# Designing a minibinder against a Streptomyces maturase-domain protein

The target is a group II intron maturase-specific domain-containing protein from Streptomyces.

Target sequence: VRSWRLHHRTSLTEVDLARFINPIIRGWMAYYGAFYQSALHPLLERVNAYVMRWMRKKFERLRGRKKAQTAWNQAVARRPRFFAQWAWTTHAPRVW

Starting binder sequence: SSEKFRRFKRSFRRFARSSRRSRRRGKLLSEESLRELEKAIEEVEKIGDDDFEVLLLVLRDYRAFIKAALAAQ

The predicted pose of the binder on its target:
């Protein structure tokens, strides 16, 4: 994840992003997971897609799909719990 | 930039506090939760920066989830 390094100090970093969305996602998984799991799983995959899109927009070297997927896989491997939803799914459906 | 980010953080903290309160009360699927979520979405929208798109999309998806669940009741 740190390999995605941001170019601006005042802009949103991947650490900031995780800090903001993780409490939300953990709440979803804890509160809704027993009764709404089938509805929740696609939502978590959409969150992955949003993060992938952000990553590709943010970092010029990751604009290409292949390089983006490689960087994603490496980030998951290095820190499998960096984003809370990765505990359930690391699949990021295509944005389009 | 830093003023938009500070405003977002204030609004997000309000949403987070409201969300924790509602979770403790067993009312995350409530009109109160929806109102607080709408406020948080409005503040993120005011930032208007692509960096915050993920957070905005997560909050909007949560709104849709809550609305669908409320309509099913």
């Amino acid at each position: 994840v740190r390999s995605w390094r941001l170019h601006h100090r005042t802009s949103l970093t991947e650490v900031d992003l995780a800090r903001f969305i993780n409490p939300i996602i953990r709440g979803w998984m804890a509160y809704y997971g027993a009764f709404y799991q089938s509805a929740l799983h696609p939502l978590l995959e959409r969150v992955n897609a949003y993060v992938m899109r952000w990553m590709r927009k943010k970092f010029e070297r990751l604009r290409g799909r292949k390089k983006a997927q490689t960087a994603w896989n490496q980030a998951v491997a290095r820190r499998p719990r960096f984003f809370a939803q990765w505990a359930w799914t690391t699949h990021a459906p295509r944005v389009w | 930039s830093s003023e938009k980010f500070r405003r977002f953080k204030r609004s997000f903290r309000r949403f987070a506090r409201s969300s924790r309160r509602s979770r403790r009360r067993g009312k995350l699927l409530s009109e109160e939760s929806l109102r607080e979520l709408e406020k948080a979405i409005e503040e993120v929208e005011k930032i208007g920066d692509d960096d915050f798109e993920v957070l905005l999309l997560v909050l909007r998806d949560y709104r849709a989830f809550i609305k669908a669940a409320l309509a099913a009741q």

All structures and outcomes described here are computed predictions, not laboratory measurements.

## Design 1

What does F8->E + Y62->I do? Binder F8, in helix 1, rests against target F20. Binder Y62, in helix 3, touches target W28 and Y32 and hydrogen-bonds to the latter.

Prediction: This design is expected to be a weaker binder than its parent, the starting sequence. E8 makes no lasting contact, and I62 keeps only target W28. Lost aromatic packing at either position could be responsible.

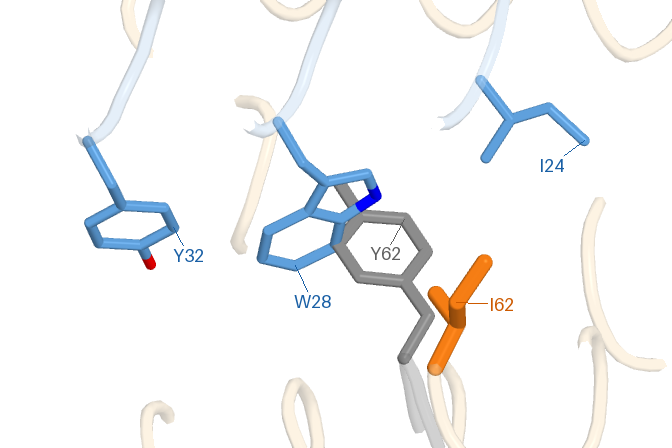
Y62->I beside target I24, W28 and Y32, with the old side chain gray, the new one orange and target residues blue. These views use one predicted model apiece and draw its polar contacts as dashes; the description keeps to bonds found in a majority of the models.

## Design 2

Binder F52, in helix 3, lies against target L12. What happens when F52->Y adds a hydroxyl?

Prediction: Predicted affinity is about the same, and the parent stays. Y52 still meets target L12, probably because the ring that makes this contact is preserved.

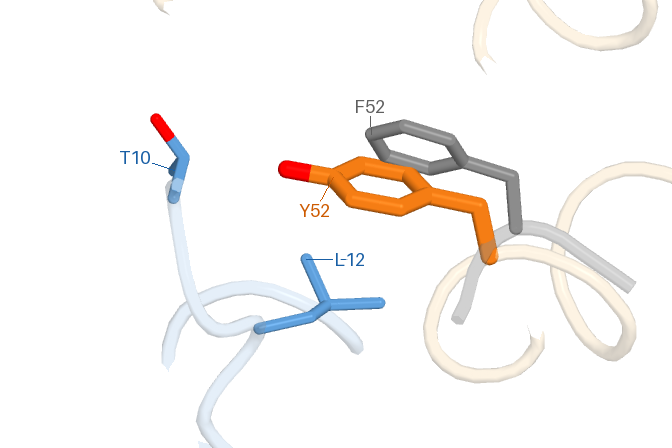
F52->Y with target T10 and L12.

## Design 3

How does G26->W + D51->H + F65->Y fare? The backbone of binder loop residue G26 hydrogen-bonds to target Y31. In helix 3, binder D51 hydrogen-bonds to target L12 and W54 and forms a salt bridge with target K58, while binder F65 touches target Y32 and Y36.

Prediction: Predicted affinity decreases sharply. The binder cannot be placed reliably, so its new contacts are unknown. Histidine lacks the negative charge that pairs with target K58, but any of the three replacements could contribute.

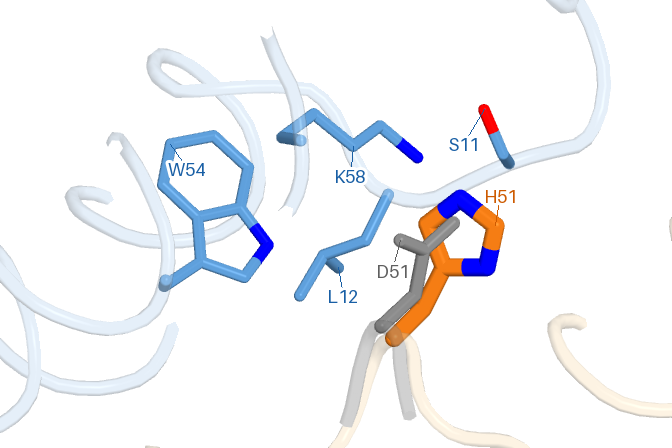
D51->H laid onto the parent's pose, near target S11, L12, W54 and K58.

## Design 4

What follows from F52->Y + V54->I? Binder F52 touches target L12, and binder V54, also in helix 3, sits among target L17, Y50, V51 and W54.

Prediction: A weaker binder is expected. Y52 adds a hydrogen bond to target S11 and I54 keeps the same neighbours, but binder V58 loses target W28 and V47. Since F52->Y alone changes little, the likely cause is isoleucine's extra carbon crowding a tight site.

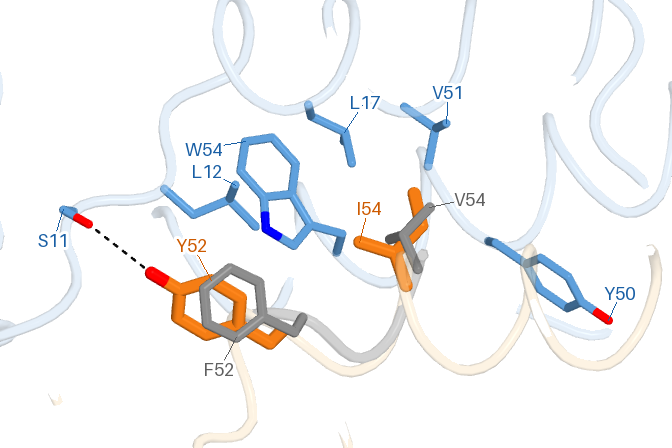
F52->Y + V54->I among target S11, L12, L17, Y50, V51 and W54.

## Design 5

Binder V58, in helix 3, contacts target I24, W28 and V47. What is the effect of V58->R?

Prediction: This is expected to be a far weaker binder. No dependable bound arrangement emerges. Arginine is long and charged, and probably cannot be buried in the nonpolar space that valine occupies.

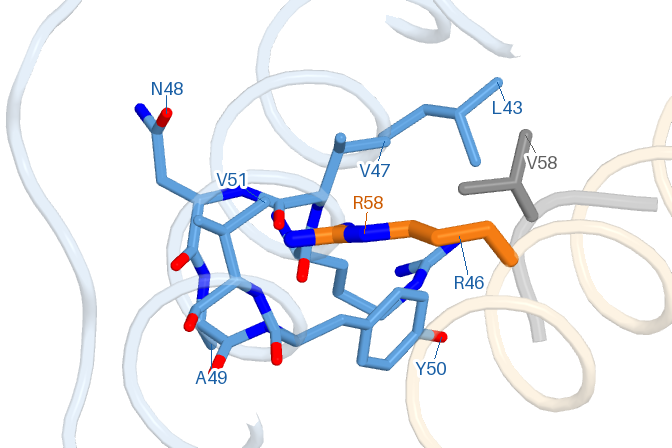
V58->R laid onto the parent's pose, near target L43, R46, V47 and Y50.

## Design 6

What does F52->Y + L57->N do to helix 3? Binder F52 touches target L12, and binder L57 leans on target Y50.

Prediction: Predicted affinity increases, and this design becomes the parent. Y52 now meets target F20, N57 stays against target Y50, and binder L28 moves from target Y31 to F35 and Y36. Because F52->Y alone is neutral, the gain points to N57, alone or together with Y52. A small polar side chain may suit this spot beside a tyrosine, though the contacts do not settle why.

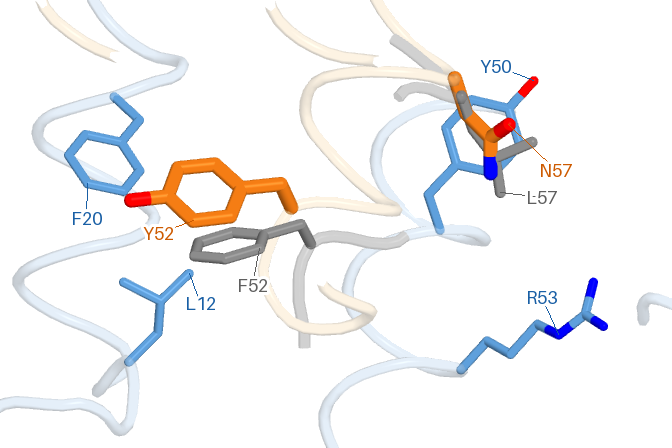
F52->Y + L57->N with target L12, F20, Y50 and R53.

## Design 7

In the new parent, binder V54 touches target L17, I21, Y50 and W54. How does V54->A compare?

Prediction: The design is expected to be a stronger binder and takes over as parent. A54 keeps target L17, Y50 and W54, while binder F8, K9 and F12 return to target F20. With alanine favored over valine, and valine apparently over isoleucine, a small side chain probably lets the helix seat more comfortably.

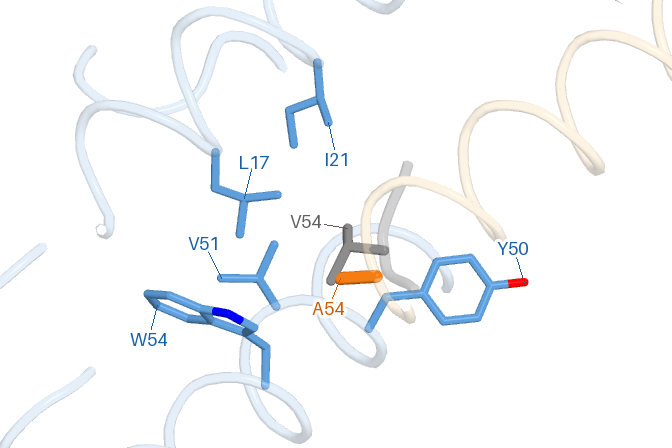
V54->A among target L17, I21, Y50, V51 and W54.

## Design 8

What comes of K27->R + Y52->F + A69->L? Binder K27, in a loop, and A69, in helix 3, have no consistent target partners. Binder Y52 touches target T10 and L12 and hydrogen-bonds to the T10 backbone.

Prediction: Predicted affinity hardly moves, so the parent is kept. F52 retains only target L12, and R27 and L69 remain uninvolved. As in design 2, the hydroxyl at binder position 52 seems optional.

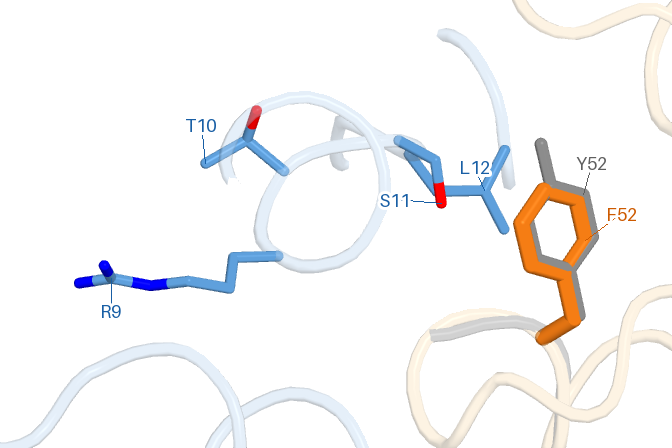
Y52->F near target R9, T10, S11 and L12.

## Design 9

How does S2->A + L55->F + L59->V fare? Binder S2, in helix 1, grazes target T10. In helix 3, binder L55 touches target F20 and binder L59 touches target I24.

Prediction: Predicted affinity decreases. Each new residue keeps the same partner, although binder K9 loses target F20. The bulkier F55 or shorter V59 may fit less well, but the contacts give no clear explanation.

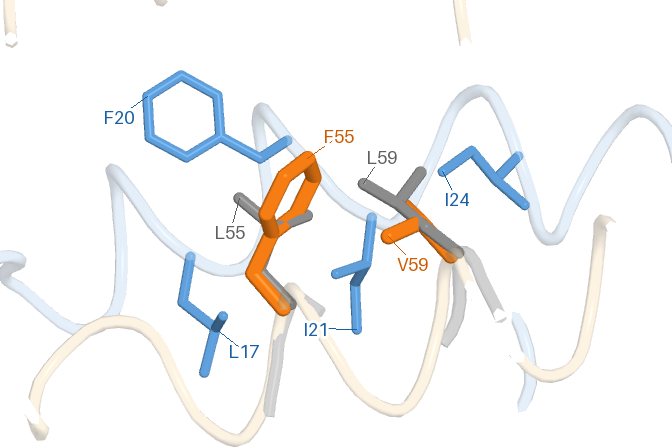
L55->F + L59->V with target L17, F20, I21 and I24.

## Design 10

What happens with F15->E + L29->Q + E53->W? Binder F15, in helix 1, brushes target I24, and binder loop residue L29 has no regular partner. Binder E53, in helix 3, forms salt bridges with target R53 and K57.

Prediction: A much weaker binder is expected. E15 and Q29 do not engage the target, and binder W53 lies against target Y50 and R53. The binder shifts, and its F5, F8 and K9 leave target F20. Lost salt bridges, added bulk or disturbed packing within the binder could each play a part.

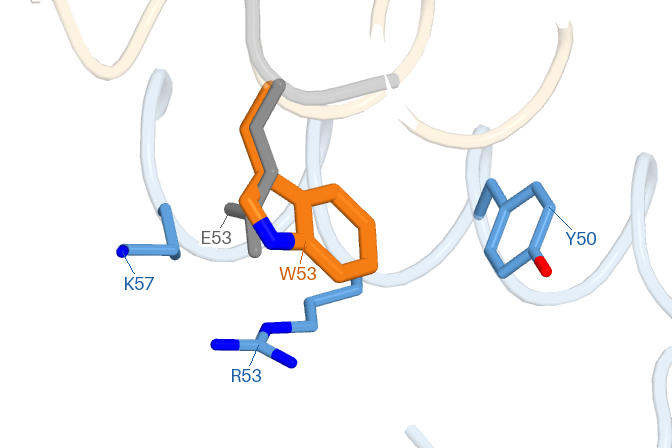
E53->W beside target Y50, R53 and K57.

## Design 11

Binder E53 pairs with the positive charges of target R53 and K57. What if E53->D shortens it by one carbon?

Prediction: Predicted affinity is essentially unchanged, and the parent stays. D53 only skims target K57. These salt bridges therefore seem to add little, and their loss alone is unlikely to explain design 10.

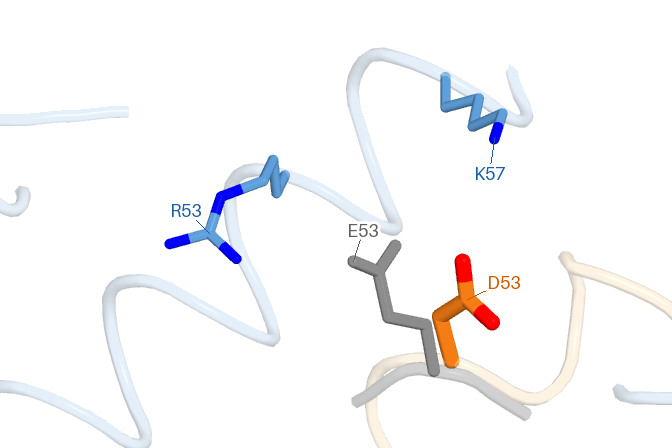
E53->D with target R53 and K57.

## Design 12

What does L28->Q + D61->E + F65->E do? Binder loop residue L28 touches target Y31. In helix 3, binder D61 contacts target W28, hydrogen-bonds to target Y50 and forms a salt bridge with target R46. Binder F65 rests on target W28 and Y32.

Prediction: Predicted affinity decreases greatly, and the modelled complex is too uncertain to show contacts. Polar groups facing the aromatic patch may be costly, as may a longer acid at binder position 61. Their effects cannot be separated.

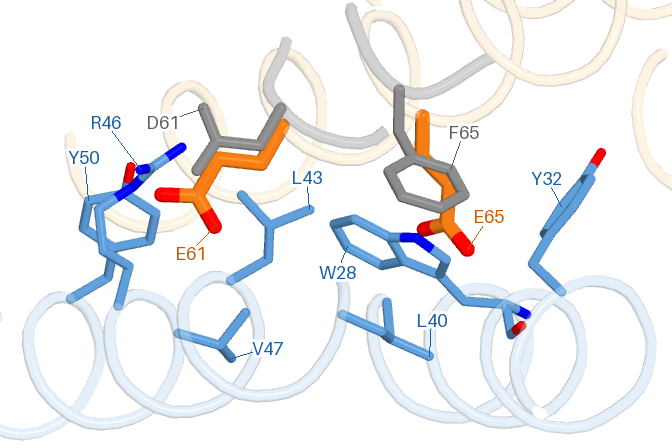
D61->E + F65->E laid onto the parent's pose, near target W28, Y32, R46 and Y50.

## Design 13

Binder A54 sits against target L17, Y50 and W54, and binder L59 against target I24. What follows from A54->V + L59->R?

Prediction: This is expected to be a far weaker binder, and it has no trustworthy placement on the target. Valine reverses the favorable replacement of design 7, and arginine probably adds to the cost by bringing charge to a nonpolar contact.

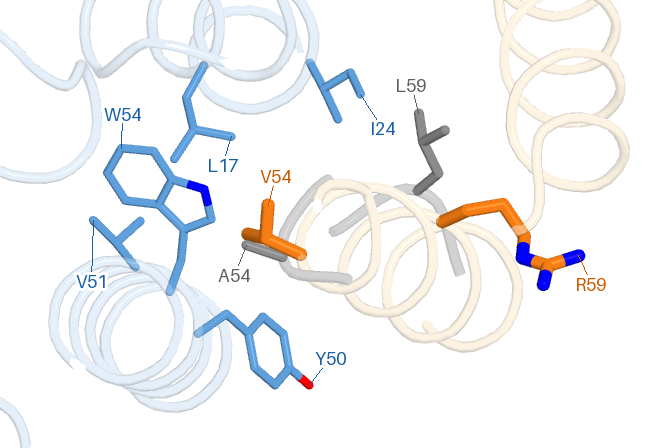
A54->V + L59->R with target L17, I24, Y50 and W54.

## Design 14

How does A16->L + S33->D + I66->L compare? These binder residues lie in helices 1, 2 and 3 respectively, and none is in regular contact with the target.

Prediction: Predicted affinity increases, and all three replacements pass into the new parent. L16 reaches target P23, while D33 and L66 stay off the interface. The added nonpolar contact is a plausible reason, but the other two replacements could help through the binder's own fold.

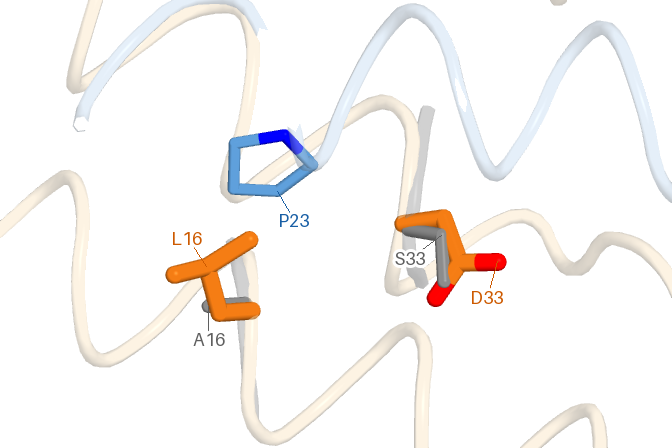
A16->L + S33->D, shown with target P23.

## Design 15

Binder D49, in the loop before helix 3, hydrogen-bonds to target T10. What is the effect of D49->E?

Prediction: The design is expected to bind about as well as the parent, which is retained. E49 makes only glancing contact with target T10, suggesting that the hydrogen bond is dispensable.

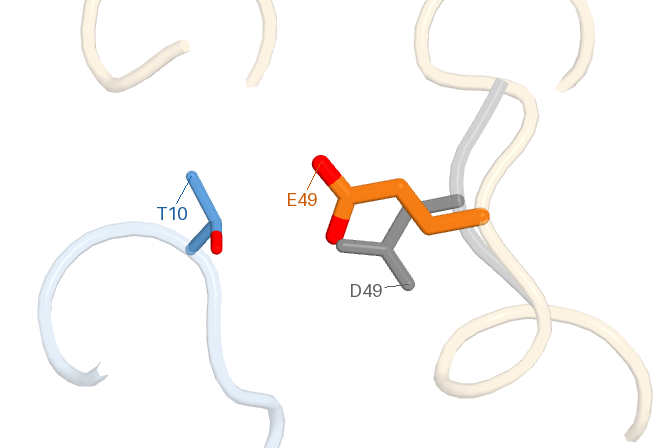
D49->E beside target T10.

## Design 16

What comes of K9->E + L55->I + A69->G? Binder K9, in helix 1, and L55 both touch target F20, while binder A69 just reaches target Y31.

Prediction: Predicted affinity stays level, and the parent is unchanged. E9 and G69 make no persistent contact, while I55 touches target L17 as well as F20. These positions may be tolerant, or small gains and losses may cancel.

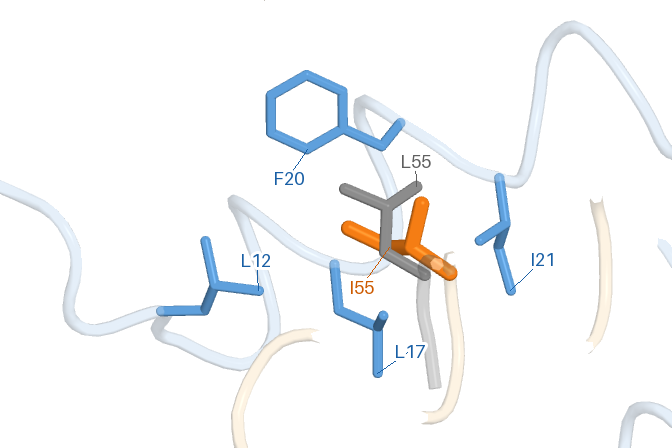
L55->I among target L12, L17, F20 and I21.

## Design 17

Binder L59 touches target I24, and binder F65 nestles among target W28, Y31 and Y32. What does L59->F + F65->Q do?

Prediction: Predicted affinity decreases steeply. F59 keeps target I24, but binder V58 loses it, and Q65 only brushes target Y32 and L43. Removing the ring from the aromatic patch is a likely cause, though crowding by F59 may also matter.

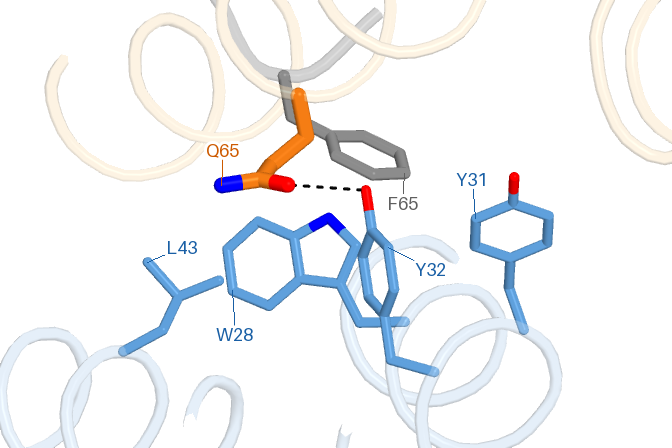
F65->Q with target W28, Y31, Y32 and L43.

## Design 18

How does K9->R + N57->F fare? Binder K9 lies along target F20, and binder N57 against target Y50.

Prediction: A much weaker binder is expected. It adopts a different pose, with binder R9 at target Y31 and Y32, and binder F57 against target R9 and Y50. A bulky ring at position 57 may not fit the parent's arrangement, in keeping with the apparent preference for asparagine over leucine, but neither replacement is tested alone.

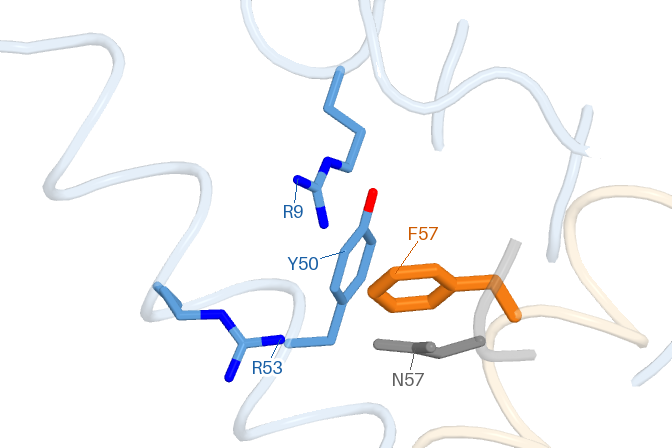
N57->F near target R9, Y50 and R53.

## Design 19

Binder D51 touches target L12, hydrogen-bonds to its backbone and to target W54, and forms a salt bridge with target K58. What happens with D51->E?

Prediction: Predicted affinity is about the same, and the parent stands. E51 keeps the backbone hydrogen bond to target L12 and the salt bridge, but loses the bonds to target W54. An acid of either length seems able to serve here.

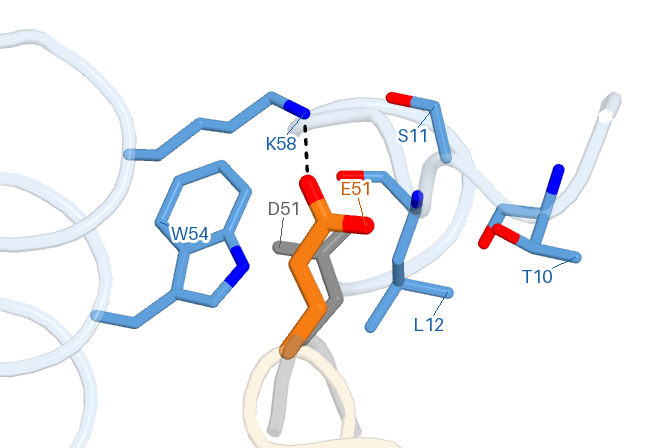
D51->E with target T10, S11, L12, W54 and K58.

## The best design

Design 14 is the best overall and is expected to be a far stronger binder than the start. It carries A16->L + S33->D + F52->Y + V54->A + L57->N + I66->L, accumulated through designs 6, 7 and 14, and its interface is modelled with confidence.

Final binder sequence: SSEKFRRFKRSFRRFLRSSRRSRRRGKLLSEEDLRELEKAIEEVEKIGDDDYEALLNVLRDYRAFLKAALAAQ

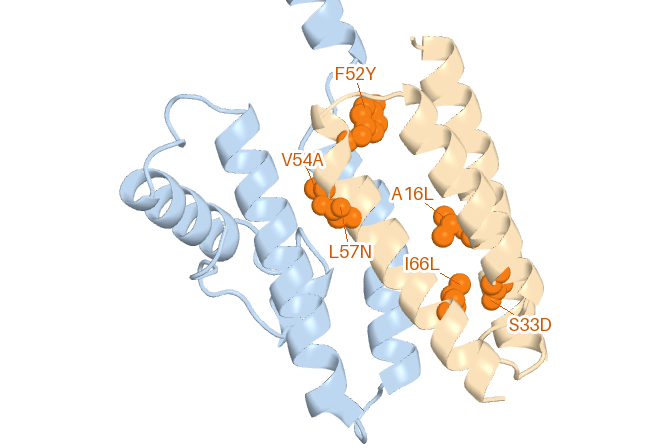
The final complex, with the target pale blue, the binder pale orange and the side chains that differ from the start as orange spheres.

## What this target wants from a binder

The predictions favor a largely nonpolar face on binder helix 3, with side chains sized to fit. The clearest preferences are alanine at position 54, against target L17, Y50 and W54, and valine over arginine at 58, among target I21, I24, V47 and Y50. Aliphatic residues at binder positions 55 and 59 cover target F20 and I24, and binder Y62 and F65 meet the aromatic patch of target W28, Y31 and Y32. Every design that replaces either ring has lower predicted affinity, though always alongside other replacements. Binder position 57 appears to favor asparagine, and 52 accepts phenylalanine or tyrosine.

Helix 1 supplies a second nonpolar strip, with binder F5, F8, F12, F15 and L16 spread over target F20, P23 and I24. Among polar contacts, the favored designs keep an acid at binder position 51, for target K58 and the L12 backbone, and aspartate at 61, for target R46 and Y50. The contacts of binder D49 and E53 seem less important.

The predictions argue against extra bulk at binder position 54 and arginine at 58. Less certainly, because the replacements come in combinations, they also argue against arginine at 59, a large ring at 57, loss of the acid at 51 and polar side chains at 65.